Q: What is the starting design, and how does it sit on its target?

The target is a ribonuclease P protein component from an unclassified Ferrovum: MANEKSFVGCDFNAVLARRCGKRGKLFRLFALPNGLDYGRFGQTVAKKICPKAVSRNYMKRVTRQLFRKHASDLMGLDVVLMHQTPFTSFTYNDVALEFEYLVKAIQSCRDLSSI

The binder is a nanobody, numbered sequentially along its chain: DVQLVESGGGLVQAGGSLRLSCAASGFTFSKYMMYWGRQAPGKGREWVSGINSSGSSTAYASSVKGRFTISRDNAKNTLYLQMNNLKPEDTALYYCVKSDRDGGRSGSTVPAKYYWGQGTQVTVSS

This is the structural model for those sequences.
């Protein structure tokens, strides 16, 4: 099983500054190659998007689980997920499908621009 | 000094196959994630495929998935790209690429730096 690493030390600013992102209905994903055997994951959800803390924590837990599920496809990427639309357990299948689509789409962010 | 020496390129007809090799030296090959990149005439450099340090996990650009296979032999310090069903749009200078990071290392927030080899030319005629 691919190792899942805590999201510590990933710089949101560095990932966002490269401005390689893909947008769906629920999320935007941004990615930056990190040169490691594994992916790192960070996320944010604004209070204005989702005012209730319990709902924000649910959404973060779901997307963290989805990141783990797709770990091999995300190897070598630092990924920042920005929530755009609240969701609940009733829409989980739509959430999982969008996440999978965006994972495929951000593979184009593997441009090795740092050379 | 890090050295990445690509070979196996050439002229091939559309639908044909080639196998590229990259001999690596000057670092502990088995600790690093490796990549193939390419540069078509008049275009920027493009990521093609990547493989983790053990070889257990691979990733591909959508334009090559299902046709190209990346692999490595850590005992021989060699990276490979098997290219099948080649198309004229695959014509490019193909590069072996190494990051400056040990694949298992954690913690850094700065962008990785990459070493590119000299490249091997692949030309696909119609």

A: Every structure and binding effect described here is computed, not measured. The binder's CDR3 runs along the target's N34 to R40 stretch, largely through hydrogen bonds involving backbone atoms. CDR2 meets target D37, CDR1 reaches target M75 and G76, and binder Y35, V97, Y114 and W116 gather around target L112. This design is the first reference, against which mutations are judged until a better one replaces it.

Q: What does G104->L + S106->G do in CDR3?

A: Binder G104 grazes target D37 and Y38, and S106 grazes Y38. The step is predicted to be neutral, so the reference stays. The leucine rests against D37 and the new glycine's backbone hydrogen-bonds to Y38, without any net advantage.

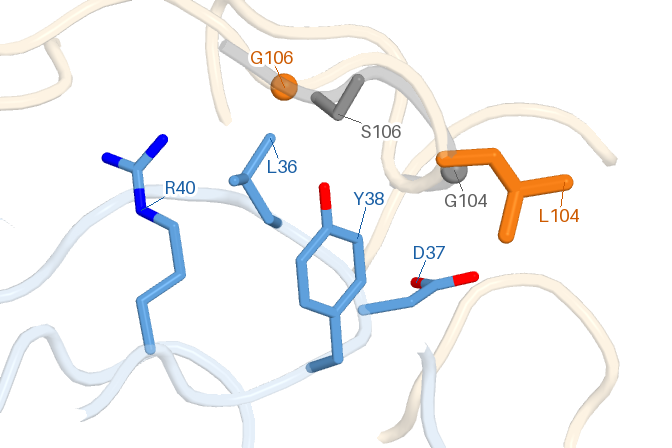
G104->L and S106->G near target L36, D37, Y38 and R40, with old side chains gray, new ones orange and target residues blue. Throughout, dashed lines are the polar contacts of just the one model drawn; only those that persist from model to model count as bonds in the text.

Q: And S53->A in CDR2?

A: Binder S53 hydrogen-bonds to target D37 through both backbone and side chain. The mutation is predicted to be deleterious and is dropped. No reliable pose emerges, plausibly because alanine loses the hydroxyl that suits a carboxylate and is too small to offer much packing instead.

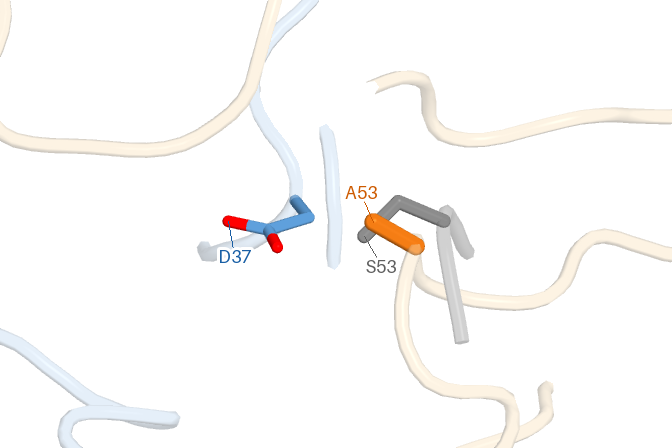
S53->A beside target D37.

Q: How does M33->F + A59->T fare?

A: Binder M33, in CDR1, lies against target M75 and G76, while A59, in CDR2, brushes M75 and R110. Prediction makes the pair strongly deleterious, and its placement is uncertain. A rigid ring may fit poorly where flexible methionine sits, but the threonine could also be responsible.

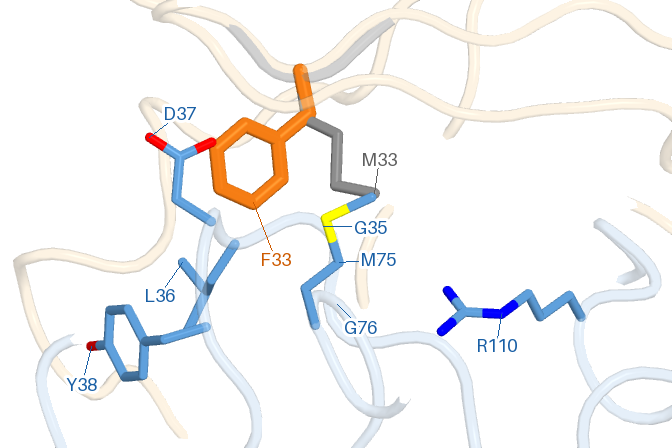
M33->F, overlaid on the reference pose, with target G35 to Y38, M75, G76 and R110.

Q: What about N52->M + G103->T?

A: Binder N52, in CDR2, rests on target D37, and G103, in CDR3, forms a backbone-to-backbone hydrogen bond with that same residue. A strongly deleterious effect is predicted, with no dependable pose. A branched side chain could disturb the close backbone approach that glycine allows, though the mutations are not separated here.

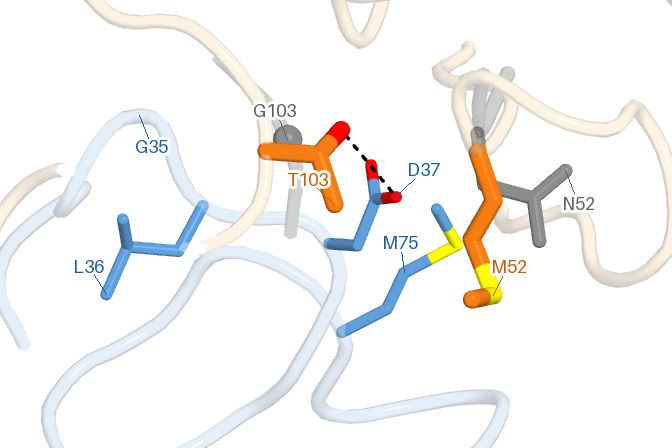
N52->M and G103->T near target G35, L36, D37 and M75.

Q: What happens with S53->L + S108->T?

A: Binder S53 bonds to target D37, and the backbone of S108, in CDR3, bonds to target R40. This combination is predicted to be neutral and is not kept. Threonine preserves the R40 bond, and leucine packs against D37. Binder M33 gains contact with target L36 and D37, while binder N52 loses D37. Added packing may make up for the missing hydrogen bonds in a way alanine cannot.

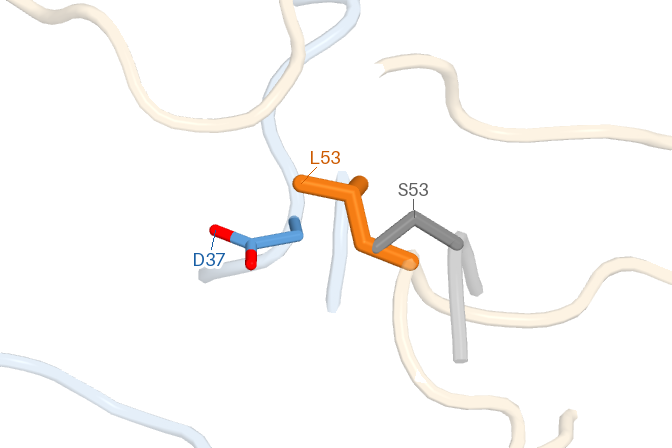
S53->L beside target D37.

Q: And S53->Q + G103->Q?

A: Both original binder residues hydrogen-bond to target D37. The glutamines together are predicted to be strongly deleterious, leaving no trustworthy pose. Changing both partners at once may unsettle the fit around D37, but the blame cannot be divided.

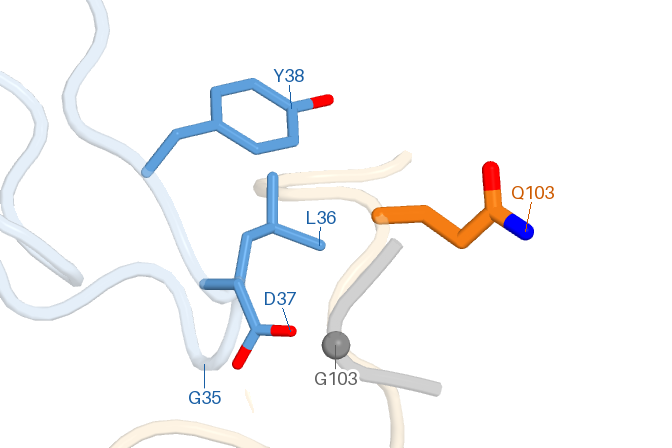
G103->Q, overlaid on the reference pose, with target G35, L36, D37 and Y38.

Q: What does G103->D do alone?

A: Binder G103 pairs its backbone with that of target D37. This single mutation is predicted to be strongly deleterious, again without a reliable pose. Aspartate could repel D37, but the variants carrying uncharged threonine or glutamine here also fare badly. The simpler inference is that this spot needs glycine's small size or backbone freedom.

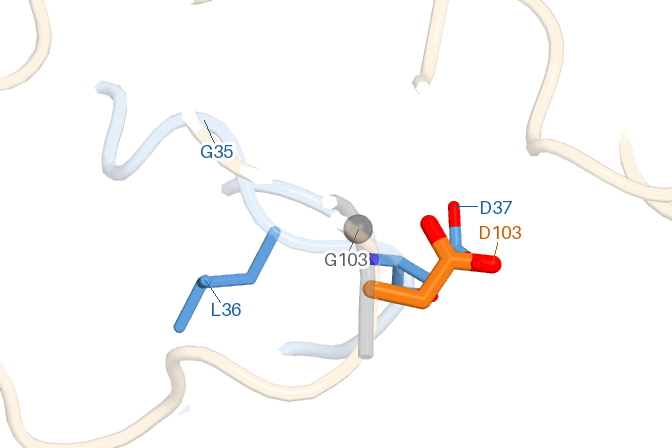
G103->D, overlaid on the reference pose, with target G35, L36 and D37.

Q: How about S106->I + Y114->F, both in CDR3?

A: Binder S106 only skims target Y38, while Y114 lies against target L112 and I115. The step is predicted to be beneficial and becomes the reference. Isoleucine still only skims Y38, whereas phenylalanine packs against target P33, G35 and L112. Binder R101 loses its hydrogen bond to the backbone of target N34. A ring without a hydroxyl may settle better on this nonpolar patch, although neither mutation is tested alone.

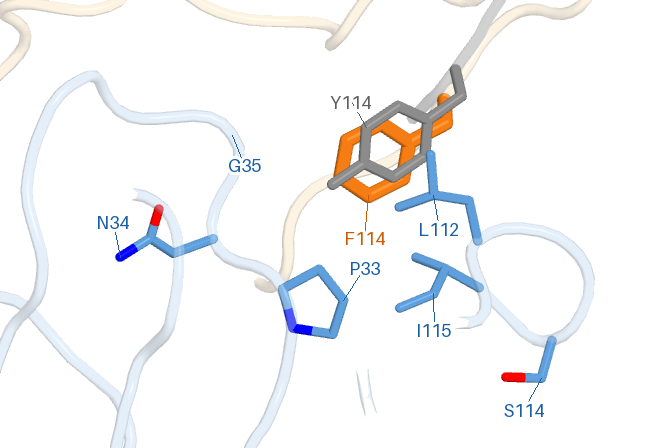
Y114->F among target P33, N34, G35, L112, S114 and I115.

Q: What does N52->I do?

A: Binder N52 leans on target D37. Here the prediction is beneficial, and the mutation joins the reference. Isoleucine keeps the D37 contact and also reaches target M75, probably giving that methionine a better nonpolar partner than an amide does.

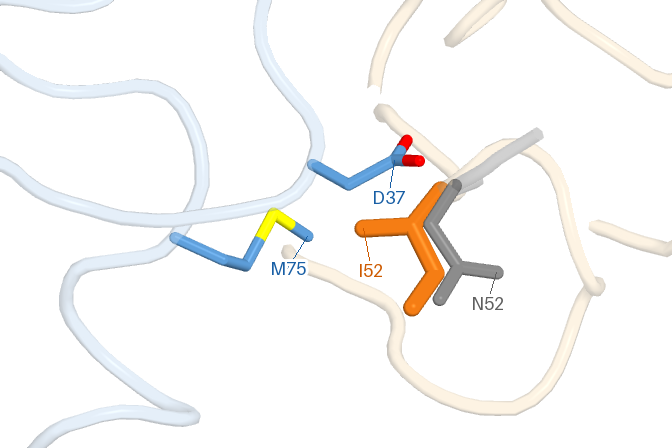
N52->I with target D37 and M75.

Q: And G104->S + F114->A?

A: Binder G104 lightly touches target D37 and Y38, while F114 in the current reference covers target P33, G35, L112 and I115. The pair is predicted to be strongly deleterious, and no convincing pose is found. Since position 104 accepts leucine in an earlier combination, loss of the ring is the likelier cause, though that is not isolated.

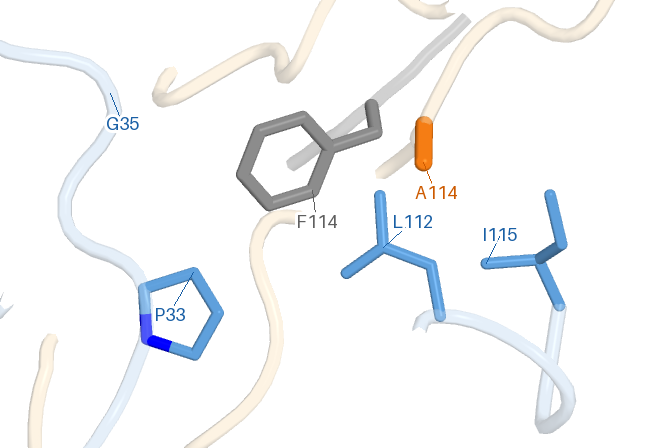
F114->A with target P33, G35, L112 and I115.

Q: What comes of S57->G in CDR2?

A: Binder S57 now makes only glancing contact with target S72 and M75. The predicted effect is neutral, and serine stays. Glycine still brushes M75, suggesting that this side chain contributes little.

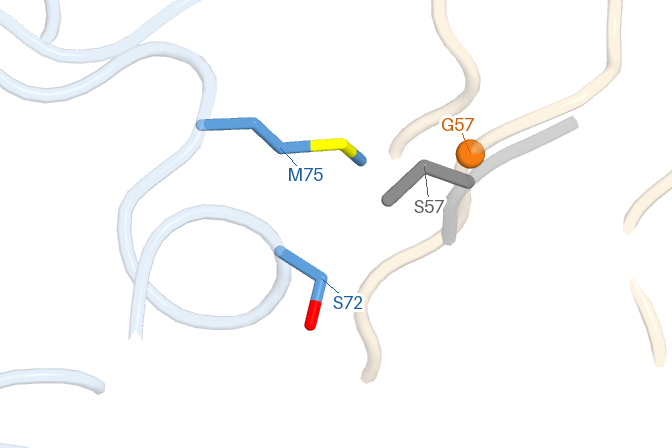
S57->G near target S72 and M75.

Q: What about M33->D + Y35->V in CDR1?

A: Binder M33 sits against target M75 and G76, and Y35 against target L112. Together the mutations are predicted to be strongly deleterious, with the pose left uncertain. Aspartate would bring a charge to a nonpolar contact, and valine may be too short to reach L112. Either could matter.

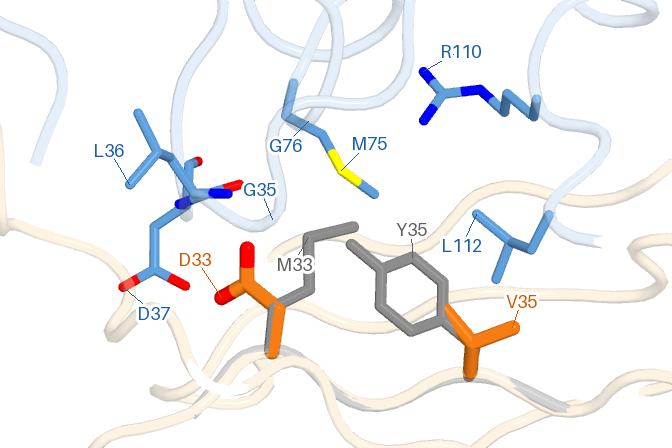
M33->D and Y35->V, overlaid on the reference pose, with target G35 to D37, M75, G76, R110 and L112.

Q: How does S99->L in CDR3 turn out?

A: Binder S99 nestles against target G35 and hydrogen-bonds to its backbone. Leucine is predicted to be strongly deleterious. It packs on target P33 and G35, but the hydrogen bond disappears and the binder shifts. Binder G103 and R105 lose their backbone bonds to target D37 and Y38, and binder Y35 leaves target L112. The extra bulk seems to push the loop out of alignment.

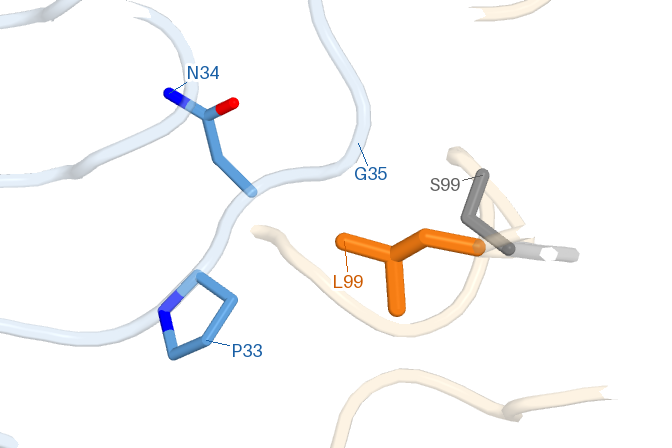
S99->L beside target P33, N34 and G35.

Q: And S108->A + T109->R in CDR3?

A: Binder S108 bonds through its backbone to target R40, and T109 rests on target G9. This step is predicted to be beneficial, and both mutations enter the reference. Alanine keeps the R40 bond and adds packing on target L36, while arginine finds no stable partner on the target. Binder V110 now meets target L32 and N34, and framework W47 reaches target L112. The gain may reflect a better-seated loop, but cannot be assigned to either mutation.

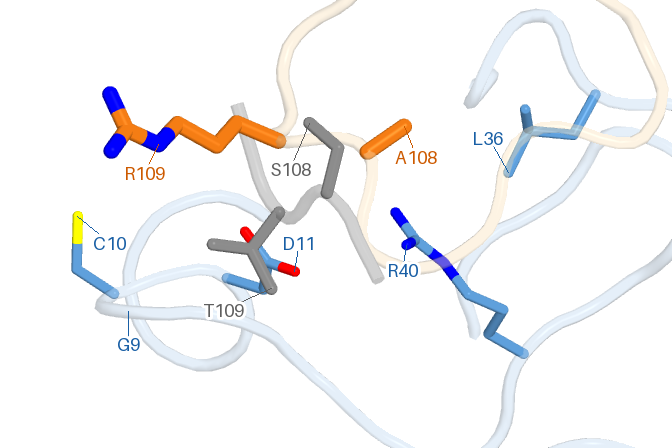
S108->A and T109->R with target G9, C10, D11, L36 and R40.

Q: What does Y35->R + T58->V do?

A: Binder Y35 contacts target L112, and T58, in CDR2, grazes target M75. The pair is predicted to be neutral, leaving the reference unchanged. Arginine hydrogen-bonds to target S113 and the backbone of target R110, while valine still grazes M75. Binder W47 gains a backbone bond to target D111, and binder F114 touches S113. However, binder R45 loses its backbone bond to S113, and binder M33 trades target M75 and G76 for G35. Gains and losses appear to cancel.

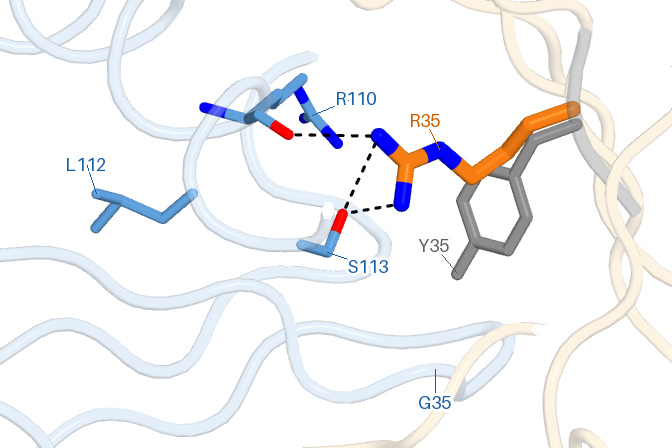
Y35->R with target G35, R110, L112 and S113.

Q: What about A59->Y + P111->A?

A: Binder A59 now rests against target R110, while P111, in CDR3, lightly touches target L32 and I115. The predicted result is strongly deleterious, and the pair is discarded. Tyrosine contacts target M75 and R110, and alanine still brushes L32. But binder V110 loses target L32 and N34, and binder R101 comes near the likewise positive target R40. Removing proline may loosen CDR3, or tyrosine's bulk may displace it.

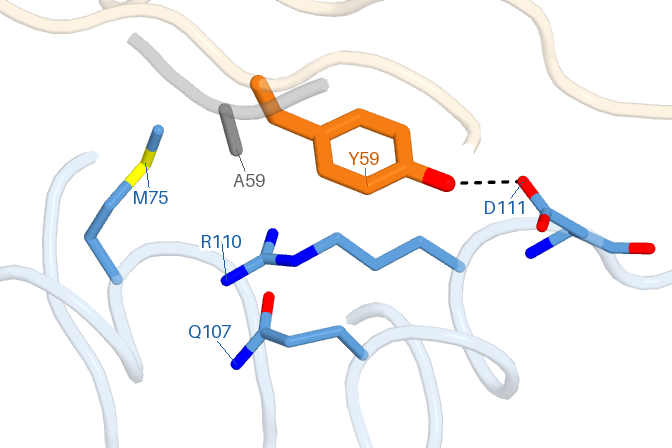
A59->Y with target M75, Q107, R110 and D111.

Q: Which design is best overall?

A: The one carrying N52->I + S106->I + S108->A + T109->R + Y114->F. It is predicted to be far better than the start, with a confidently modelled interface in which binder R101 again bonds to target N34.

Its sequence is: DVQLVESGGGLVQAGGSLRLSCAASGFTFSKYMMYWGRQAPGKGREWVSGIISSGSSTAYASSVKGRFTISRDNAKNTLYLQMNNLKPEDTALYYCVKSDRDGGRIGARVPAKFYWGQGTQVTVSS

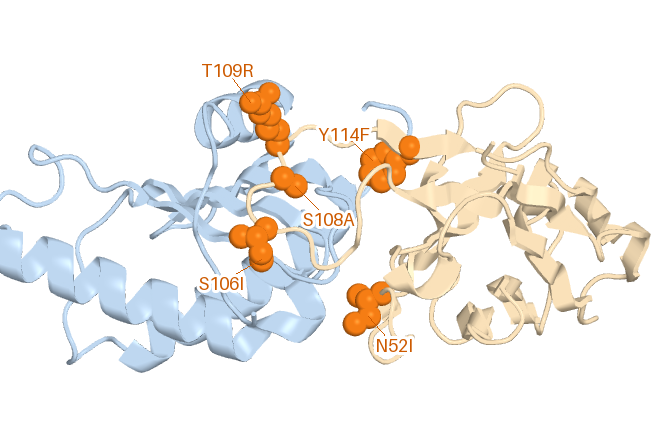
The whole final complex, with the target pale blue, the binder pale orange and side chains that differ from the start as orange spheres.

Q: What does this target want from a binder?

A: The predictions favor a CDR3 that lies close along target N34 to R40, held by hydrogen bonds from binder S99, R101, G103, R105 and A108. Small residues suit this stretch: serine at 99, glycine at 103 and, in the best design, alanine at 108. At target D37, they favor serine at binder 53, with leucine tolerated in one combination.

Around those bonds, the predictions favor nonpolar packing. Binder I52 and M33 meet target M75, and V110 meets target L32. The ring of binder F114 spans target P33 and L112, with binder Y35, W47, V97 and W116 also surrounding L112. Binder 57 appears to matter little.

They disfavor replacing binder G103, putting leucine at 99 or shrinking 53 to alanine. Removing the ring at 114, replacing M33 or P111, and enlarging A59 also look risky, though that evidence comes only from paired mutations. New contacts are not predicted to help when they cost the existing fit of CDR3.